The starting design is a 93-residue helical minibinder that lies against the transcriptional regulator MraZ, mainly through its first helix.

Target: MFMGEYQHTIDAKGRMIVPAKFREGLGEQFVLTRGLDQCLFGYPMHEWKQIEEKLKALPLTKKDARAFTRFFFSGATECELDKQGRVNIASSLLNYAKLEKECVVIGVSNRIELWSKVIWEQYTEEQEDSFAEIAENMIGFDI

Starting design: GELERLARGRAILRKLQNAAYFFLITGDEGILRRALRRAARYYADDPARSGEFRALLARVRPGDLERNTRVAEDFLEATWEAMAALREEERRQ

The predicted pose of the binder on its target:
């Protein structure tokens, strides 16, 4: 179970310290891949194996399922923690998530997420605005 | 203009479809619920579509993966129906 929010930085070599509270749950080897909303998803290997099985079960006769599968699988990278608890993030994943310096790492139940701090703040600000708009629509909605 | 509105609609629908696939592979019910709420909000001026998305949201049951998978599949179908309507509007432009 992963929970909480932690701020860390990416060094010049593309390495980031994984929060100490997440290291046992991730194990020595884990997978980073593209997430929803310009972040990275990180999975322990046992969770990744379940993800792989579910990806194989998608209806690949459908164009959108194939496009999603290609997007998700082609970004997946096996990672290891070094002796200092750092992960080396592949350059394609750094580019996808716009990870340059300041990062936010969050726990979301069975995964971790890696965000650019700037994008994370934008995302949370947008969620607050969307929540206010939903409330206004519900007030004016005649049901 | 009108072409920009139609392009935004297609972009939103593709994001909603991606969110449905993320739910299908992760089992993260939060992703599914958020996508359904976003769909209902985007179609607030179309009570029939907004109502369909809210009805789908009401079907989500915590911890019931089989039920929630069927909700996600019905959600995908509804997004393709909305996409077809956008393509119909584009042809008339």
């Amino acid at each position: 179970m992963f929970m909480g929010e932690y701020q860390h930085t990416i060094d010049a070599k593309g390495r980031m310290i994984v929060p100490a509270k997440f290291r046992e749950g991730l194990g020595e080897q884990f997978v980073l891949t593209r997430g929803l909303d310009q972040c990275l998803f990180g999975y322990p290997m046992h969770e990744w194996k379940q993800i792989e099985e579910k990806l194989k079960a998608l209806p690949l006769t459908k164009k959108d399922a194939r496009a999603f599968t290609r997007f998700f699988f082609s970004g997946a990278t096996e990672c290891e923690l070094d002796k200092q608890g750092r992960v080396n993030i592949a350059s394609s994943l750094l580019n996808y998530a716009k990870l340059e310096k300041e990062c936010v790492v969050i726990g979301v139940s069975n995964r971790i997420e890696l965000w650019s701090k700037v994008i994370w703040e934008q995302y949370t600000e947008e969620q607050e605005d969307s929540f206010a708009e939903i409330a206004e629509n519900m007030i004016g909605f005649d049901i | 203009g009108e072409l920009e509105r139609l392009a935004r609609g297609r972009a939103i629908l593709r994001k909603l479809q991606n969110a449905a696939y993320f739910f299908l592979i992760t089992g993260d019910e939060g992703i599914l619920r958020r996508a359904l709420r976003r769909a209902a909000r985007y179609y607030a001026d179309d009570p029939a579509r907004s109502g369909e998305f809210r009805a789908l949201l009401a079907r989500v049951r915590p911890g019931d993966l089989e039920r929630n998978t069927r909700v996600a599949e019905d959600f995908l179908e509804a997004t393709w129906e909305a996409m077809a309507a956008l393509r119909e509007e584009e042809r008339r432009q």

All structures and binding outcomes here are computed, not measured.

On binder helix 1, Tyr21, Phe22 and Ile25 cover a largely hydrophobic target surface that includes Leu36, Leu58, Phe68 and Phe72. Binder Tyr21 and Trp80 hydrogen-bond to target Asp64, and binder Asp28 forms a salt bridge with target Arg111. Each variant changes the binder and is compared with the parent sequence, the best design so far.

## Variant 1

Q: What does R87E, on helix 4, do?

A: The variant is predicted to bind much more tightly and becomes the parent sequence. Neither side chain steadily touches the target, so the effect seems indirect. Binder Gln17, Tyr21 and Trp80 gain contacts with target Asp64, Pro59 and Lys62, respectively.

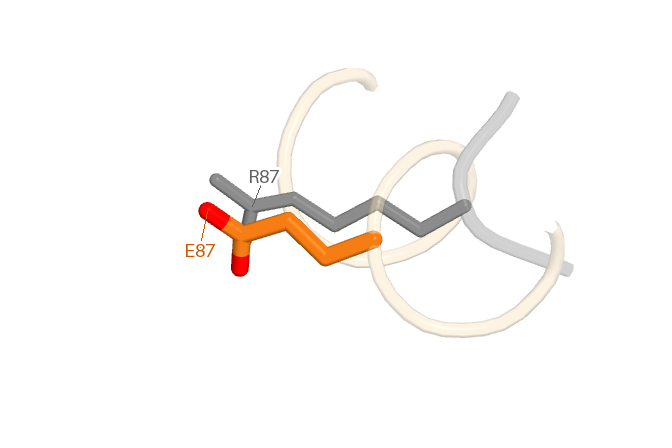
R87E, with the old side chain gray and the new orange; target residues, blue in close-ups, are too distant to appear. These views use one predicted model apiece and draw its polar contacts as dashes; the text goes by what most predictions agree on, which may be fewer bonds.

## Variant 2

Q: How does Y21R, on helix 1, fare?

A: It is computed to be highly unfavorable. Tyr21 lies against target Pro59, Ala65 and Phe68 while bonding to Asp64. A flexible, charged arginine probably suits this mostly nonpolar site poorly, though no reliable pose emerges.

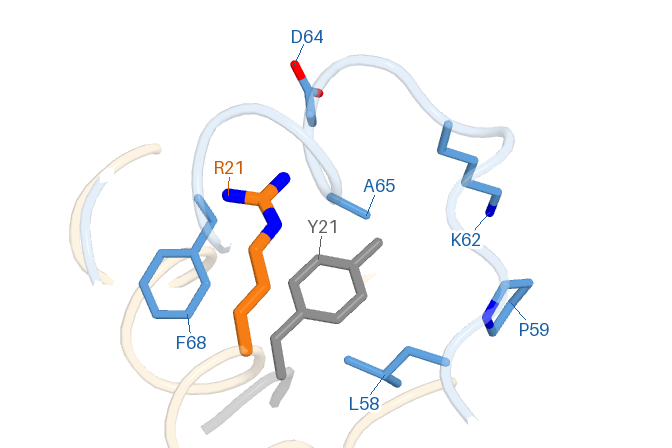
Y21R beside target Pro59, Asp64, Ala65 and Phe68.

## Variant 3

Q: What follows from W80Y, on helix 4?

A: The change is predicted to impair binding greatly. Tyrosine keeps the hydrogen bond to target Asp64 but loses tryptophan's contact with target Lys62, suggesting that the larger ring matters too.

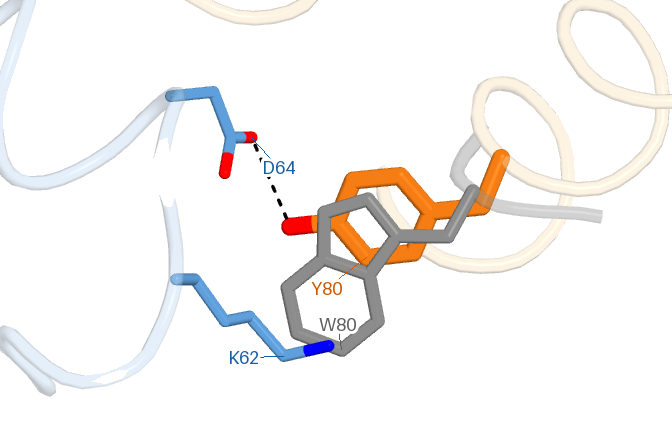
W80Y beside target Lys62 and Asp64.

## Variant 4

Q: What happens with Y21L + D28T?

A: Much weaker binding is predicted, and the binder cannot be confidently placed. The pair removes both the ring that bonds to target Asp64 and the loop charge that pairs with target Arg111; their costs cannot be separated.

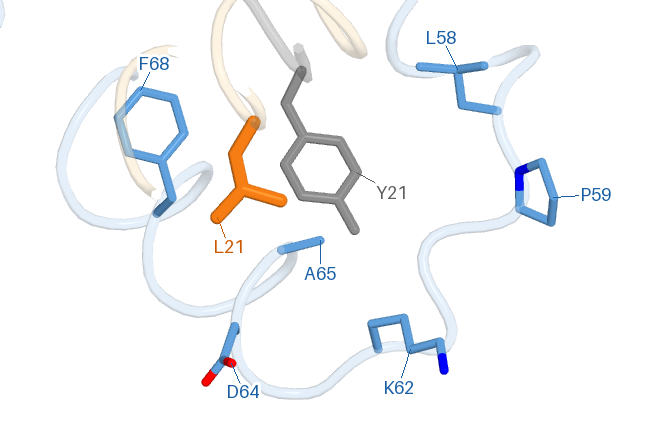
Y21L beside target Pro59, Asp64 and Phe68.

## Variant 5

Q: How does R54W, on helix 3, compare?

A: It is computed to be unfavorable. Neither residue holds a target contact, so the cause is probably indirect: binder Gln17, Tyr21 and Arg41 lose contacts with target Asp64, Pro59 and Ser130, respectively.

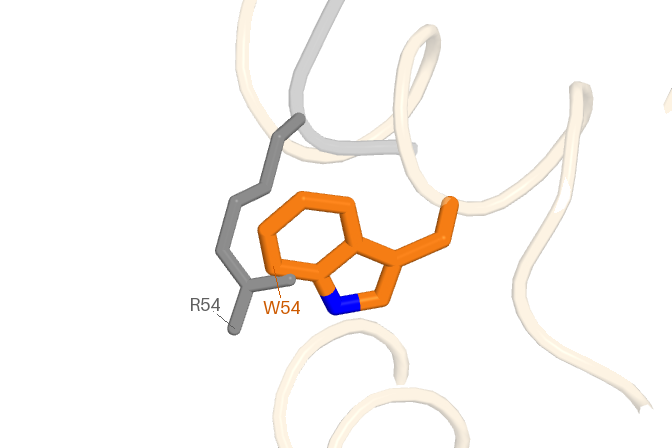
R54W, with the old binder laid onto the new pose and no target residue near enough to draw.

## Variant 6

Q: What is the effect of L76F, on helix 4?

A: The variant is predicted to bind far more weakly. Leu76 only grazes target Asp64, and phenylalanine yields no dependable pose. The contacts explain little, though the bulkier ring may disturb the binder's own packing.

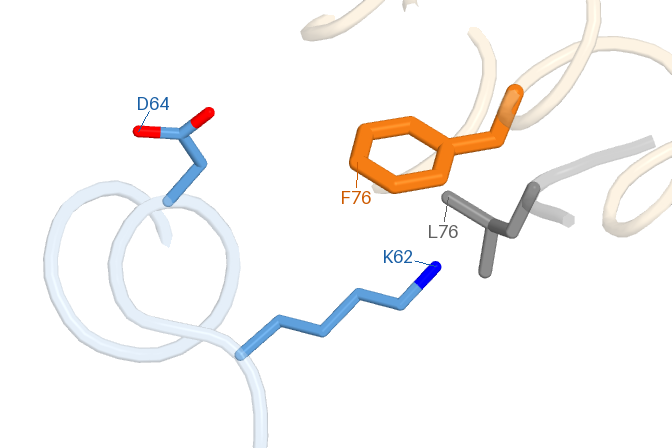
L76F near target Lys62 and Asp64.

## Variant 7

Q: What does L24P, on helix 1, do?

A: It is predicted to impair binding severely. Leu24 rests on target Leu58, whereas the proline variant has no trustworthy placement. Proline lacks a backbone amide hydrogen and probably distorts the main binding helix.

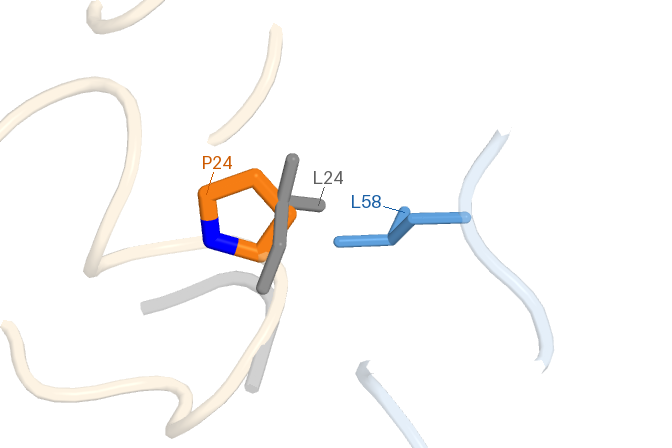
L24P beside target Leu58.

## Variant 8

Q: How does F22I + L24I, both on helix 1, fare?

A: The pair is computed to be unfavorable. The pose shifts, binder residue 22 loses target Phe41, and residue 24 now only brushes target Leu58 and Lys54. Isoleucine branches near the backbone and may fit less well at either position.

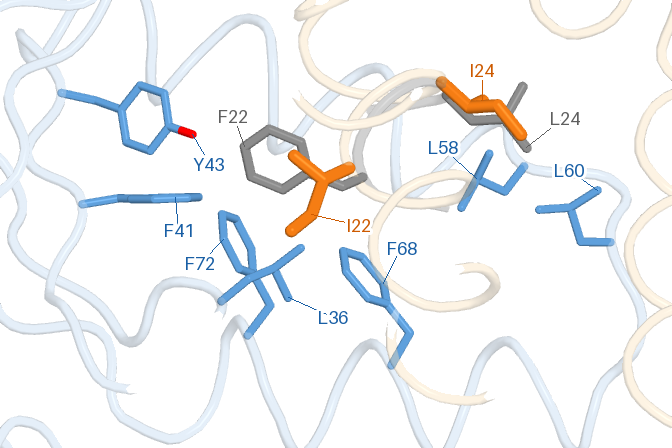
F22I + L24I with target Leu36, Phe41, Leu58, Phe68 and Phe72.

## Variant 9

Q: What follows from R14Q + I31V, on helices 1 and 2?

A: Much tighter binding is predicted, and both changes enter the parent sequence. Binder residue 14 has no stable target contact before or after, and valine touches target Leu36 as isoleucine does. The contacts do not explain the gain, and neither change can be credited alone.

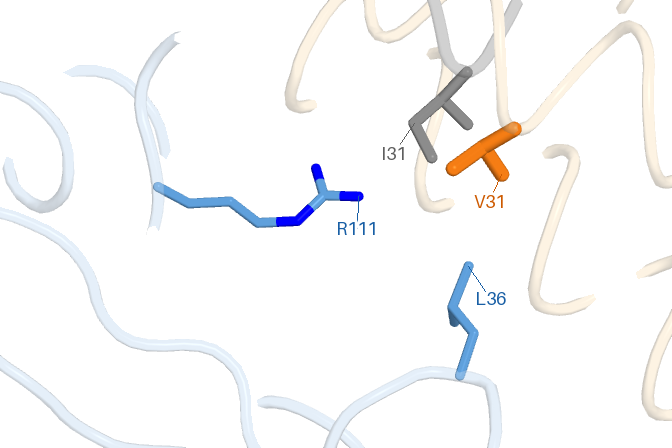
I31V beside target Leu36 and Arg111.

## Variant 10

Q: What happens with F22M + R61E?

A: Predicted binding is about the same. Methionine loses target Arg111 but keeps Leu36, Phe41, Phe68 and Phe72, so a flexible hydrophobic chain appears able to replace the ring. Binder loop residue 61 makes no lasting target contact in either form.

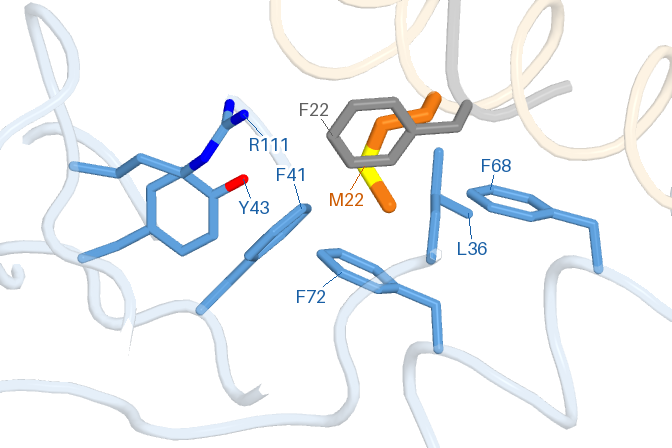
F22M among target Leu36, Phe41, Phe68 and Phe72.

## Variant 11

Q: How does I25Y, on helix 1, compare?

A: It is computed to be strongly unfavorable. Tyrosine gains a hydrogen bond to target Thr69 and a contact with Leu55, but gives up Ile51 and Phe72. Binder Tyr21 and Leu24 also lose contacts, suggesting that the large ring displaces its neighbors.

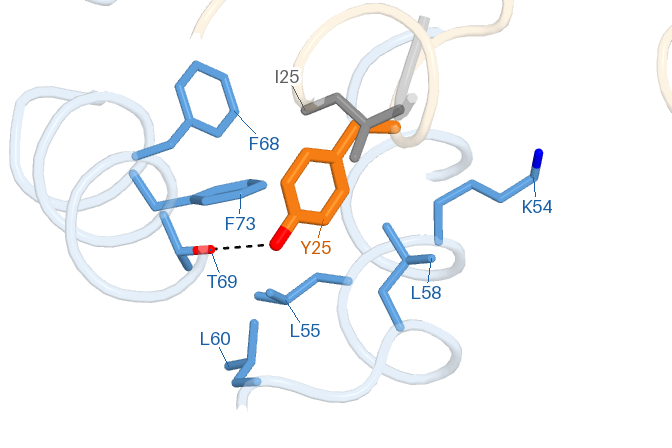
I25Y among target Leu55, Leu58, Phe68 and Thr69.

## Variant 12

Q: What is the effect of L24Y?

A: The variant is predicted to bind much more weakly. Tyrosine retains target Leu58 and bonds to the backbone of target Ala57, while binder Arg41 loses its hydrogen bond to target Ser130. These contacts do not readily explain so large a drop.

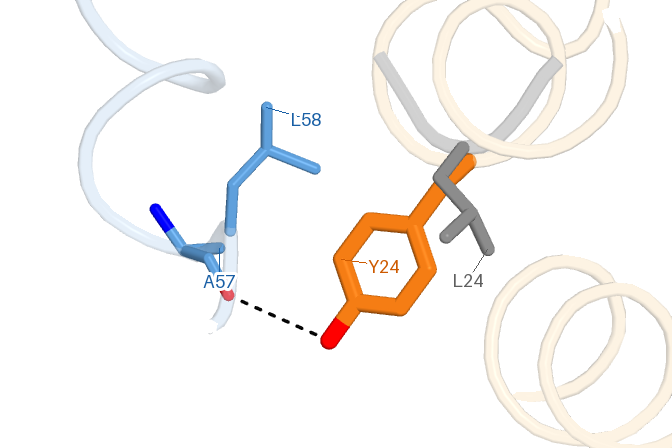
L24Y beside target Ala57 and Leu58.

## Variant 13

Q: What does R37N + L57M, on helices 2 and 3, do?

A: The pair is computed to be roughly neutral. Asparagine touches target Ile134 as arginine does, and binder residue 57 remains without a steady target partner.

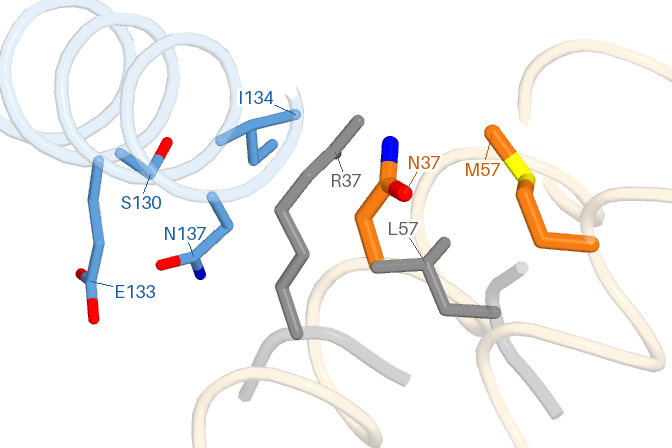
R37N + L57M with target Ser130, Glu133, Ile134 and Asn137.

## Variant 14

Q: How does V31L fare?

A: It is predicted to impair binding. Valine sits against target Leu36, whereas leucine only skims target Leu36 and Arg111, and binder Arg37 loses target Ile134. Branching near the backbone, shared by valine and isoleucine, may fit better here.

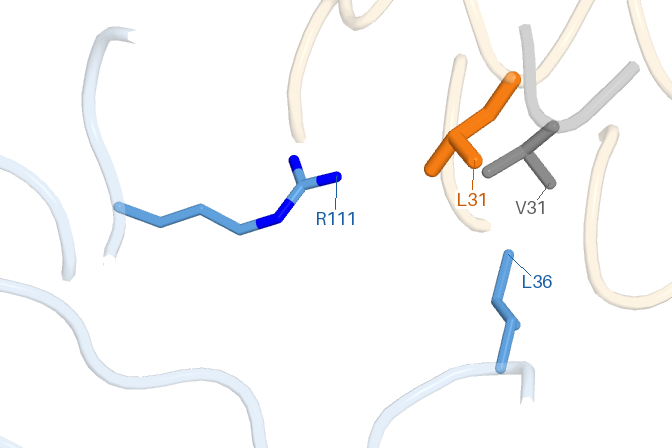
V31L beside target Leu36 and Arg111.

## Variant 15

Q: What follows from F22I + L76I?

A: Weaker binding is predicted. Binder Ile22 keeps the hydrophobic partners of phenylalanine, and residue 76 still grazes target Asp64, but binder Tyr21, Val31 and Arg37 lose contacts. Both variants carrying F22I fall behind, which casts suspicion on that change without isolating it.

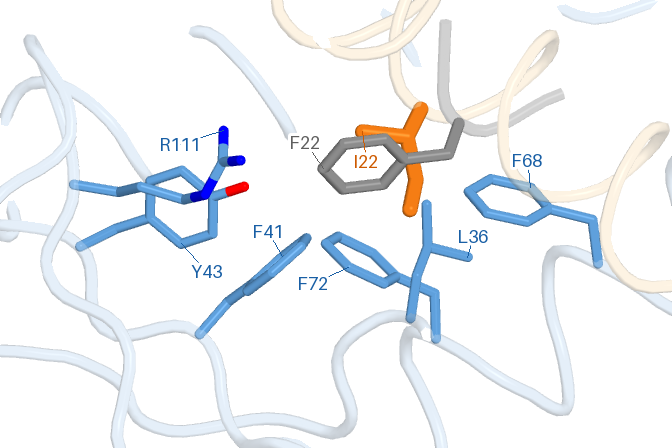
F22I among target Leu36, Phe41, Phe68 and Phe72.

## Variant 16

Q: What happens with A35Y, on helix 2?

A: The change is predicted to improve binding and joins the parent sequence. Alanine has no steady target contact, while tyrosine reaches target Leu36 and hydrogen-bonds to Asp37. Its ring and hydroxyl seem suited to these adjoining nonpolar and acidic residues. Binder Arg38 also gains a salt bridge with target Asp37.

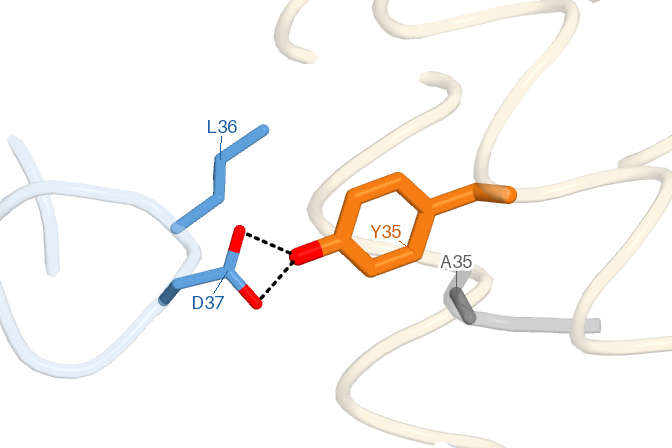
A35Y beside target Leu36 and Asp37.

## Variant 17

Q: How does Y21A compare?

A: It is computed to be very unfavorable. Alanine retains only target Phe68, losing Pro59, Ala65 and the bond to Asp64. Binder Ile25 also loses target Ile51, Lys54 and Phe72, so the tyrosine probably helps seat the helix.

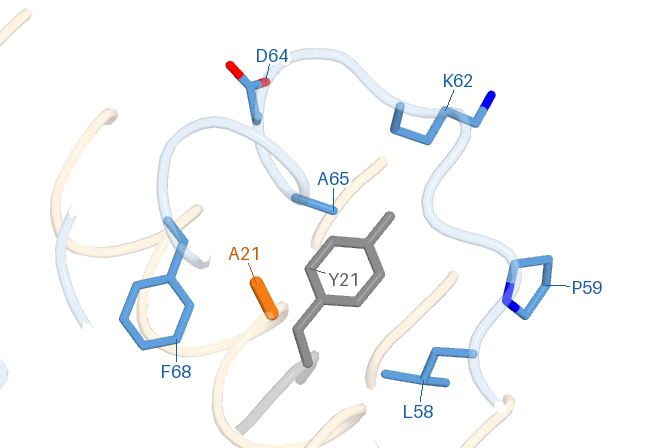
Y21A beside target Pro59, Asp64, Ala65 and Phe68.

## Variant 18

Q: What is the effect of Y21G + W80N?

A: The variant is predicted to bind far more weakly. Glycine merely brushes target Ala65, while asparagine keeps the bond to target Asp64 without tryptophan's packing. The pose shifts and binder Leu24 and Ile25 lose contacts, plausibly because one or both rings steady the interface.

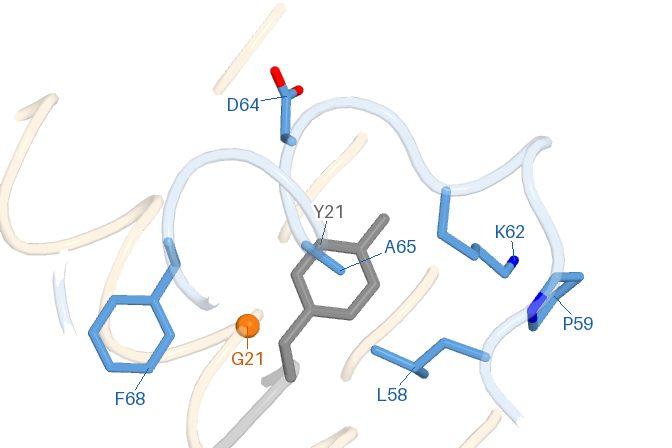
Y21G beside target Pro59, Asp64, Ala65 and Phe68.

## Variant 19

Q: What does R8L + Q17T, both on helix 1, do?

A: The pair is computed to be unfavorable. Binder residue 8 has no consistent target contact either way. Gln17 lies against target Asp64, which the shorter threonine scarcely reaches, and binder Trp80 also loses its packing there. That loosening may be the cause, though neither change is tested alone.

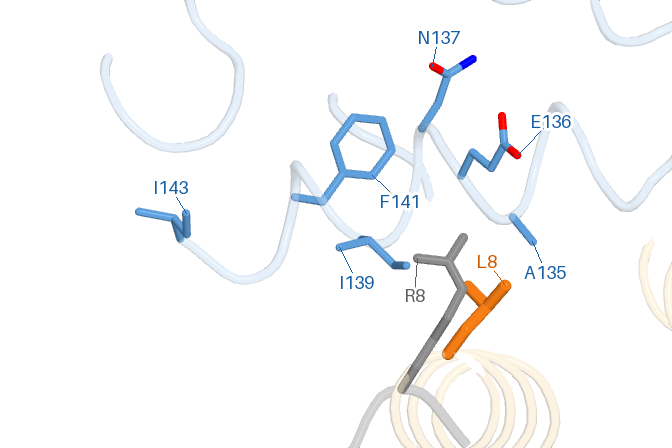
R8L with target Ala135, Ile139, Phe141 and Ile143.

## The resulting design

The best design is variant 16, which carries R14Q + I31V + A35Y + R87E and is predicted to bind much more tightly than the start, with a confidently modelled interface.

Final sequence: GELERLARGRAILQKLQNAAYFFLITGDEGVLRRYLRRAARYYADDPARSGEFRALLARVRPGDLERNTRVAEDFLEATWEAMAALEEEERRQ

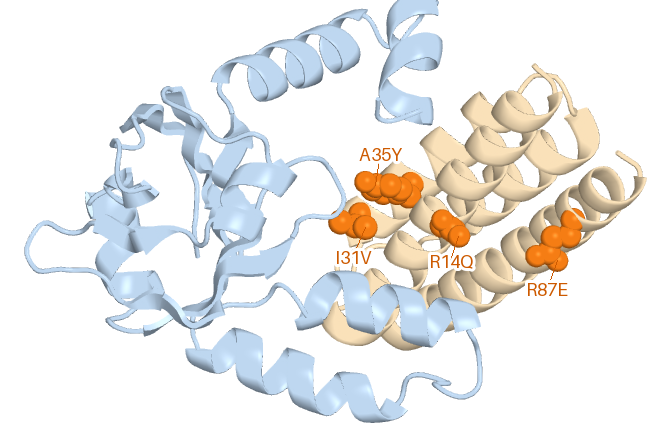
The final complex, with the target pale blue, the binder pale orange and side chains that differ from the start as orange spheres.

Against MraZ, the predictions favor a hydrophobic face on binder helix 1: tyrosine at 21 to pack and bond to target Asp64, phenylalanine or perhaps methionine at 22, leucine at 24 and isoleucine at 25. Tryptophan at 80 supports this face at target Lys62 and Asp64. On helix 2, they favor valine over leucine at 31 and tyrosine at 35, both against target Leu36. In the final model, binder Arg34 and Arg38 pair with target Asp37, and binder Asp28 with target Arg111. Binder Glu87 is favored too, as is Gln14 together with Val31, for reasons the contacts leave unclear.

The predictions disfavor replacing the rings at binder positions 21 and 80, putting proline in the binding helix, and introducing tyrosine at 24 or 25, tryptophan at 54 or phenylalanine at 76. A new hydrogen bond is not enough by itself: tyrosine forms one at 24, 25 and 35, but is favored only at 35, where it adds contacts while preserving the existing interface.